Engineer: The target is a bacterial four helix bundle protein: MDSGLGERLFNFALESLKFLGTFSQLPEAKIIRYQFAKSATSAGANYEEAQAASSRADFANKIKISLREMRESNYWLRICIRSNFGDKELCDKLLKESFELKNILGAISSKIK

The starting minibinder is: MSRKDWIWEPFVEAFIELFRKKGYDLEDPEDLEKLLRALRVFRRESFGDDGPEELRRVRRRFQ

Predicted structure:
């Protein structure tokens, strides 16, 4: 597949919002829904800001924030899969993608000098 | 160093590392072409260009 990292992060955000639509209305689900929605959308937003960075330090900072948000998204998805929150097939798909995306962002972050 | 360069160079190094971790042999022309394709997608997405000279420099690292 020939999708760019920006496109993958954008699609991850859209699919995450779709996944959140499958959540129950229990109070514990509301907390995770909010936290995951925030991290899953912020990862891509910070990557977009990194592409418009005005300095190396700004670029490095935005990539690190994007990485942090993706690591947090992976954490929430691991909770969702074990707690049976939301659709399992969509959750598993997102979990696998979040792991790949965090590895990519981590590799980029480690190479910024 | 230009803005494109300090964005591009970390991306190149990261993708070389990631392809090797996935078992690609970047001295194999077929595997190298997969890396170059991924890098070209990044160029188009981030800079709106194909980066032909930049991609040639990456290719030369494995020849």
């Amino acid at each position: 597949m020939d999708s760019g990292l920006g496109e993958r992060l954008f699609n991850f955000a859209l699919e995450s919002l779709k996944f959140l639509g499958t959540f129950s209305q229990l109070p514990e689900a509301k907390i995770i829904r909010y936290q995951f929605a925030k991290s899953a959308t912020s990862a891509g937003a910070n990557y977009e800001e990194a592409q418009a960075a005005s300095s190396r330090a700004d670029f490095a900072n935005k990539i690190k924030i994007s990485l942090r948000e993706m690591r947090e998204s992976n954490y929430w998805l691991r909770i969702c899969i074990r707690s049976n929150f939301g659709d399992k097939e969509l959750c598993d798909k997102l979990l696998k993608e979040s792991f790949e995306l965090k590895n990519i962002l981590g590799a980029i972050s480690s190479k910024i000098k | 160093m230009s803005r494109k360069d300090w964005i591009w160079e970390p991306f190149v190094e990261a993708f070389i590392e990631l392809f090797r971790k996935k078992g690609y042999d970047l001295e194999d022309p077929e595997d190298l072409e997969k890396l170059l394709r991924a890098l070209r997608v990044f160029r188009r997405e981030s800079f709106g260009d194909d980066g032909p000279e930049e991609l040639r420099r990456v290719r030369r690292r494995f020849q």

Analyst: All structures and effects on binding here are computed predictions, not measurements.

Engineer: In the binder's first helix, Arg3 hydrogen bonds to the backbone of target Gln51. Does R3I leave affinity intact?

Analyst: No, predicted affinity drops sharply, and no reliable pose emerges. Isoleucine's side chain cannot make that hydrogen bond, which may contribute.

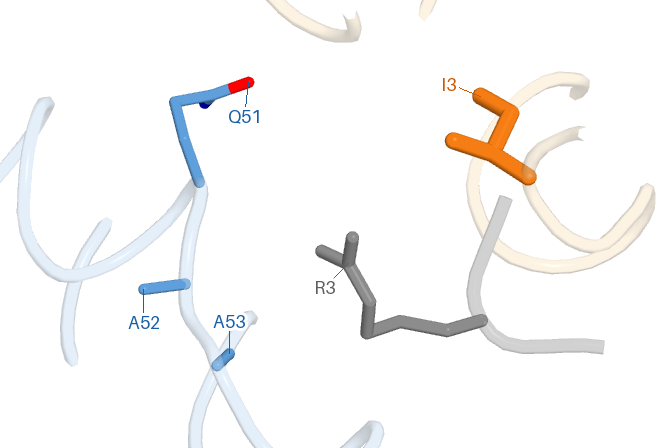
R3I overlaid on the earlier pose near target Gln51, with the old side chain gray, the new one orange and target residues blue. Dashes in these pictures mark polar contacts in a single prediction; the text counts only contacts that most of the models share.

Engineer: Binder Ile7 rests against target Phe59, and Pro10 against target Lys111 and Ile112. How does R3H with I7R and P10K rank against the baseline?

Analyst: Far below it in predicted binding, with no dependable placement. Charges may suit those hydrophobic contacts poorly, but no single change can be blamed.

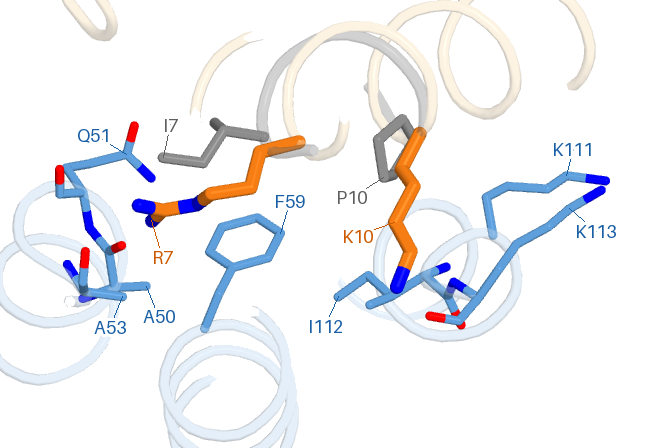
P10K and I7R overlaid on the earlier pose near target Phe59, Lys111 and Ile112.

Engineer: Binder Trp6 covers target Ala53 through Arg56, plus Phe59. What does W6N do to binding?

Analyst: It greatly erodes predicted binding and leaves the pose uncertain. Small, polar asparagine probably cannot replace the broad ring.

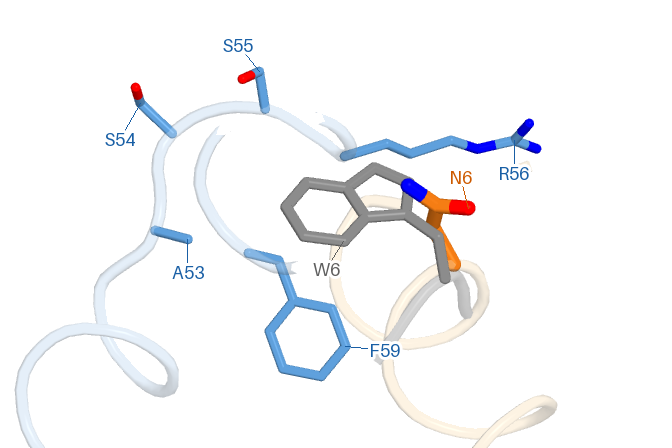
W6N overlaid on the earlier pose near target Arg56 and Phe59.

Engineer: Does P10V, beside target Lys111 and Ile112, preserve affinity?

Analyst: Predicted affinity actually increases, making this the baseline. Valine keeps both contacts and adds target Ile108, plausibly filling the hydrophobic surface better. Meanwhile, binder Trp6 loses target Ala53 and Ser54, and binder Phe15 loosens from target Ile104.

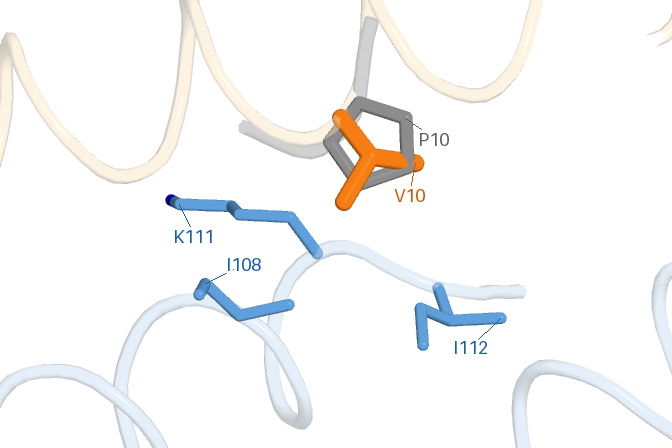
P10V with target Ile108, Lys111 and Ile112.

Engineer: Binder Glu13 touches target Lys111, and Ala14 meets target Ala107 and Ile108. Where does R3L with E13Q and A14W rank?

Analyst: Far below the baseline in the predictions, without a trustworthy pose. Tryptophan may crowd the target helix, though the three effects are entangled.

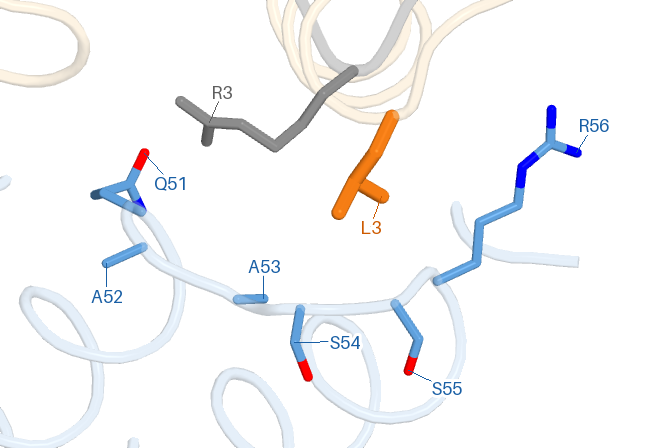
R3L with target Gln51 through Arg56.

Engineer: Phe42, in the binder's second helix, grazes target Tyr47. How does F42W affect binding?

Analyst: It leaves predicted binding about as is and is not kept. Tryptophan hydrogen bonds to that tyrosine without evident benefit.

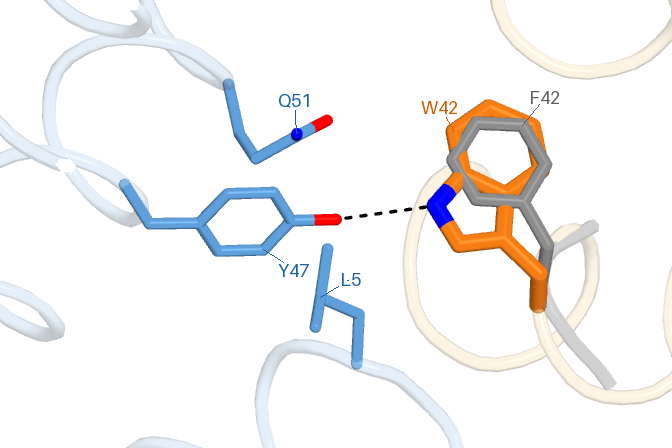
F42W with target Leu5, Tyr47 and Gln51.

Engineer: Does R3L alone, replacing the arginine that bonds to target Gln51, leave affinity intact?

Analyst: Predicted affinity actually rises greatly, and R3L joins the baseline. Leucine lies against target Ser54, Ser55 and Arg56, while binder Trp6 gains target Ile112 and binder Phe11 gains target Phe59. Isoleucine fares badly here, albeit before P10V, so shape probably matters beyond hydrophobicity. The earlier loss with E13Q and A14W now points to one or both of those changes.

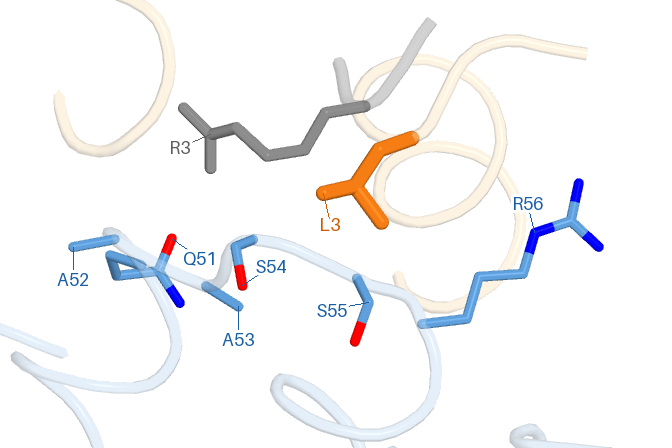
R3L with target Gln51, Ser54, Ser55 and Arg56.

Engineer: Binder Phe11 contacts target Tyr47, Phe59 and Ile108, and Leu18 contacts target Ile104 and Ala107. The binder's own Arg56, in its third helix, has no steady target partner. How does F11I with L18V and R56E rank?

Analyst: Above the baseline in predicted binding, so all three carry forward. Ile11 retains only target Ile108, Val18 only target Ile104, and binder Val41 leaves target Ser3. These reduced contacts don't explain the gain, and no change is isolated.

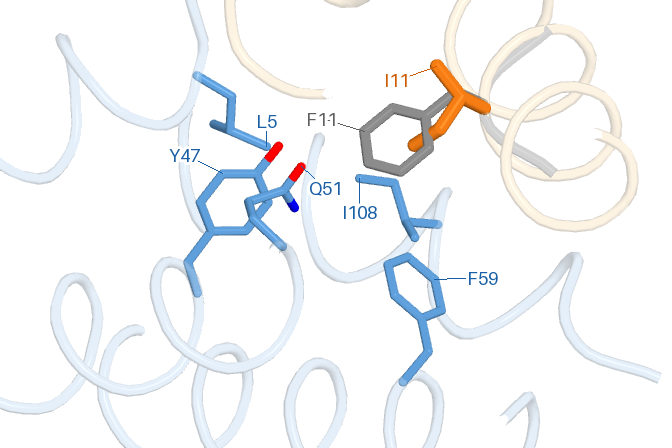
F11I with target Tyr47, Phe59 and Ile108.

Engineer: What does A14L do where the binder's alanine meets target Ala107 and Ile108?

Analyst: It severely weakens predicted binding, and the binder has no convincing placement. Leucine is probably too large for this close approach between helices.

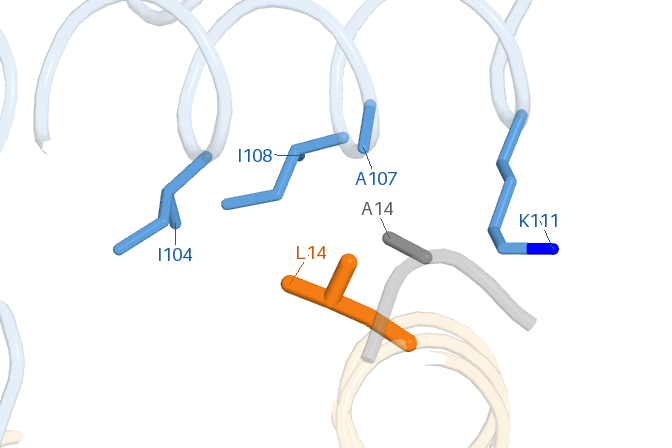
A14L with target Ala107 and Ile108.

Engineer: Binder Met1 has a backbone hydrogen bond with target Arg56, Val10 touches target Ile108, Lys111 and Ile112, and Phe19 touches the target's Met1. Does affinity survive M1V, V10I and F19L together?

Analyst: Yes, predicted affinity is about the same, and the baseline stays. Val1 and Ile10 preserve their positions' contacts, while Leu19 only brushes the target's methionine. Position 10 seems to have room for a slightly larger branched side chain.

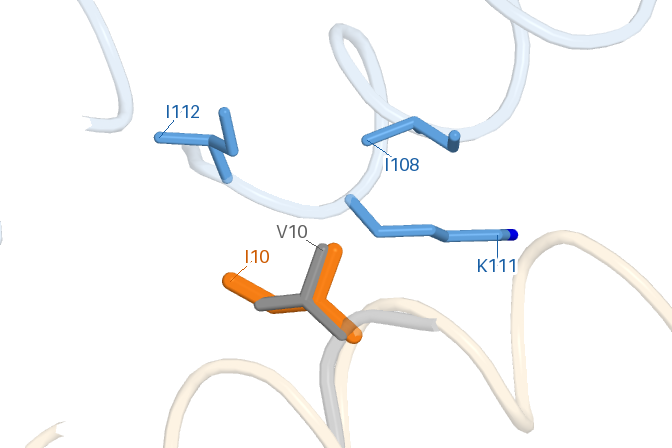
V10I with target Ile108, Lys111 and Ile112.

Engineer: Where does M1Q rank, at the binder terminus that bonds to target Arg56?

Analyst: Level with the baseline in predicted binding, so it is not adopted. Glutamine also hydrogen bonds to that arginine. Side chain identity appears to matter little here.

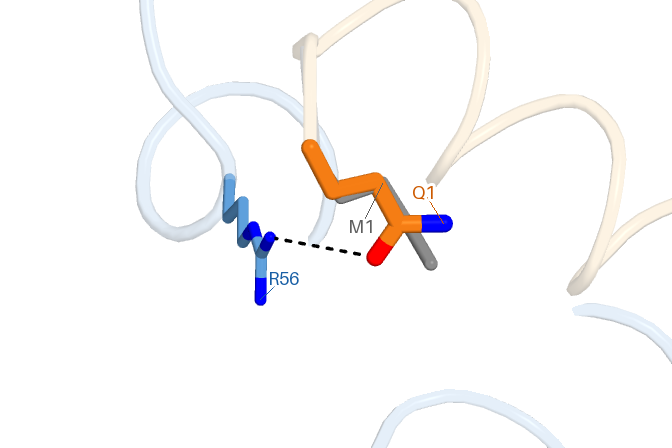
M1Q with target Arg56.

Engineer: How does F19L alone alter binding, given the ring's contact with target Met1?

Analyst: Predicted binding is essentially unchanged, and Phe19 stays. Leucine makes no steady target contact, suggesting that touching this end of the target adds little.

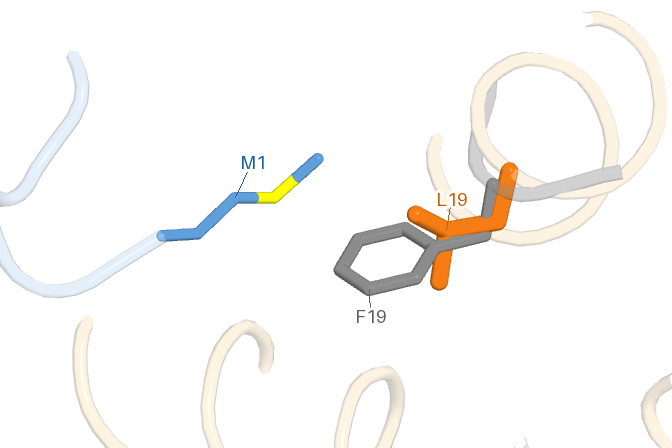
F19L with target Met1.

Engineer: Binder Leu3 lies along target Ser54 through Arg56, Ile11 meets target Ile108, and Phe42 skims target Tyr47 and Gln51. Do L3V, I11E and F42Y together preserve affinity?

Analyst: No, predicted affinity falls steeply. Val3 loses target Arg56. Glu11 keeps target Ile108 and hydrogen bonds to target Tyr47 and Gln51, and Tyr42 also bonds to that glutamine. Elsewhere, binder Val10 loses target Ile108 and Ile112, while binder Glu45 loses its bond to target Leu5 and nears the like charge of target Glu7. Burying Glu11 may cost more than the new bonds repay, but any of the changes could contribute.

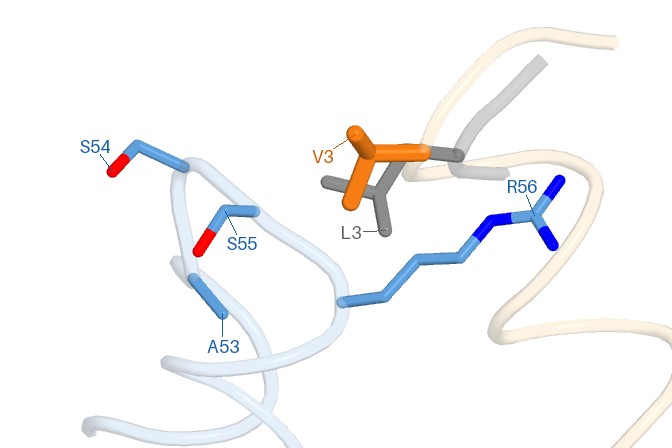
L3V with target Ser54, Ser55 and Arg56.

Engineer: Binder Trp6 now spans target Arg56, Phe59 and Ile112. How does W6V rank?

Analyst: Far below the baseline in predicted binding. Valine reaches only the arginine, apparently being too short to bridge to the hydrophobic pair.

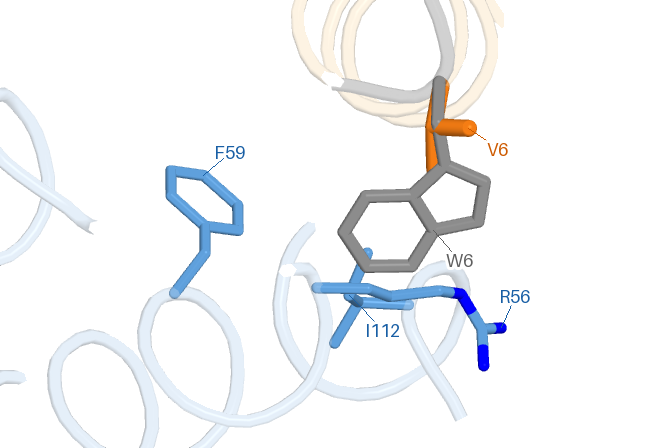
W6V with target Arg56, Phe59 and Ile112.

Engineer: What does W6E do in place of that same ring?

Analyst: It erodes predicted binding. Glutamate forms a salt bridge with target Arg56 but loses target Phe59 and Ile112. The charge pairing may explain why the loss is milder than with valine or asparagine.

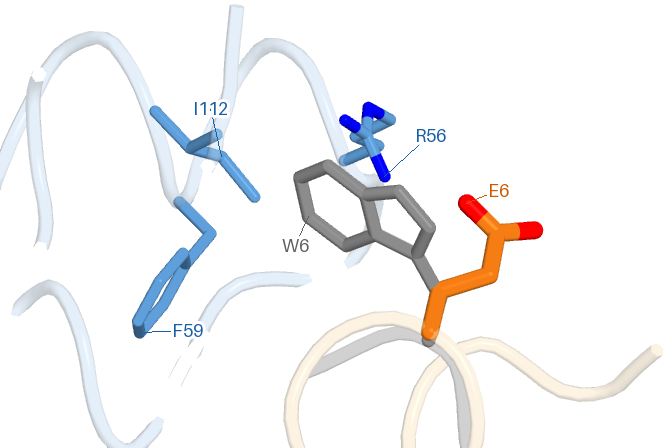
W6E with target Arg56, Phe59 and Ile112.

Engineer: Does A14V, facing target Ala107 and Ile108, leave affinity intact?

Analyst: No, predicted affinity drops heavily. Valine keeps both contacts and adds target Lys111, but binder Val10 loses target Ile108 and Lys111, and binder Glu17 no longer rests against that lysine. Extra bulk probably disturbs the fit between helices, consistent with the leucine and tryptophan variants.

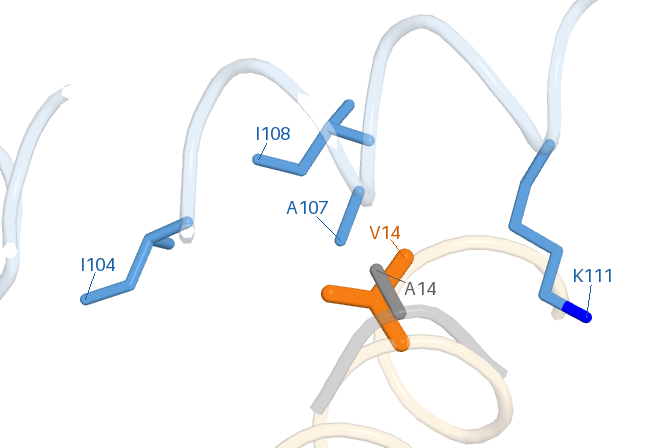
A14V with target Ala107, Ile108 and Lys111.

Engineer: Binder Phe15 makes only glancing contact with target Ile104. Where does F15Y rank?

Analyst: Level with the baseline in the predictions, so it is not retained. Tyrosine just brushes target Leu5 and Ile104, suggesting a peripheral position.

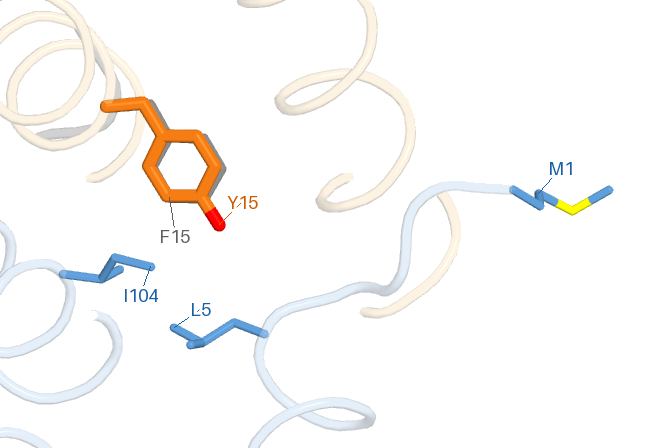
F15Y with target Met1, Leu5 and Ile104.

Engineer: Which design ranks best overall?

Analyst: The one carrying R3L, P10V, F11I, L18V and R56E, with a confidently modelled interface and far better predicted binding than the start.

Its sequence is: MSLKDWIWEVIVEAFIEVFRKKGYDLEDPEDLEKLLRALRVFRRESFGDDGPEELERVRRRFQ

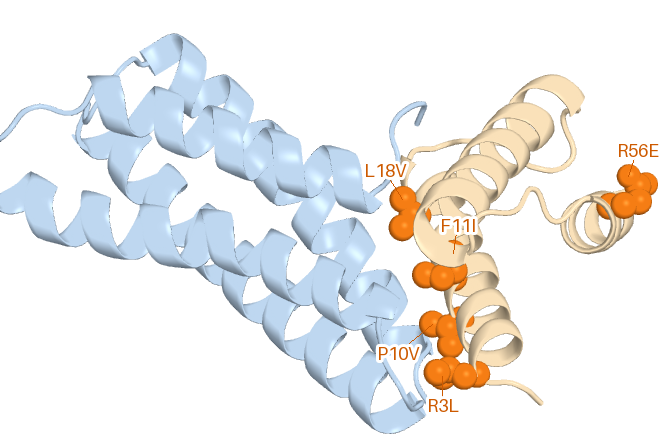
The final complex, with the target pale blue, the binder pale orange and side chains differing from the start as orange spheres.

Engineer: What does this target want from a binder?

Analyst: The predictions favor a closely fitted hydrophobic face on the binder's first helix. That means leucine at 3 against target Ser54 through Arg56, tryptophan at 6 reaching target Phe59 and Ile112, a branched hydrophobic residue at 10, and small alanine at 14. Binder Ile7, Ile11 and Val18 complete the face, though their individual contributions are unresolved.

Polar contacts surround it. Binder Glu17 and Lys22 pair with target Lys111 and Glu100, respectively. Binder Glu45 bonds to the target backbone from Leu5 to Glu7, and binder Ser46 to target Gln51. No trial changes these four.

Binder positions 1, 15, 19 and 42 appear tolerant. The predictions argue against enlarging Ala14 or shrinking Trp6 and, less certainly, against isoleucine or valine at 3 and charges at 7, 10 or 11.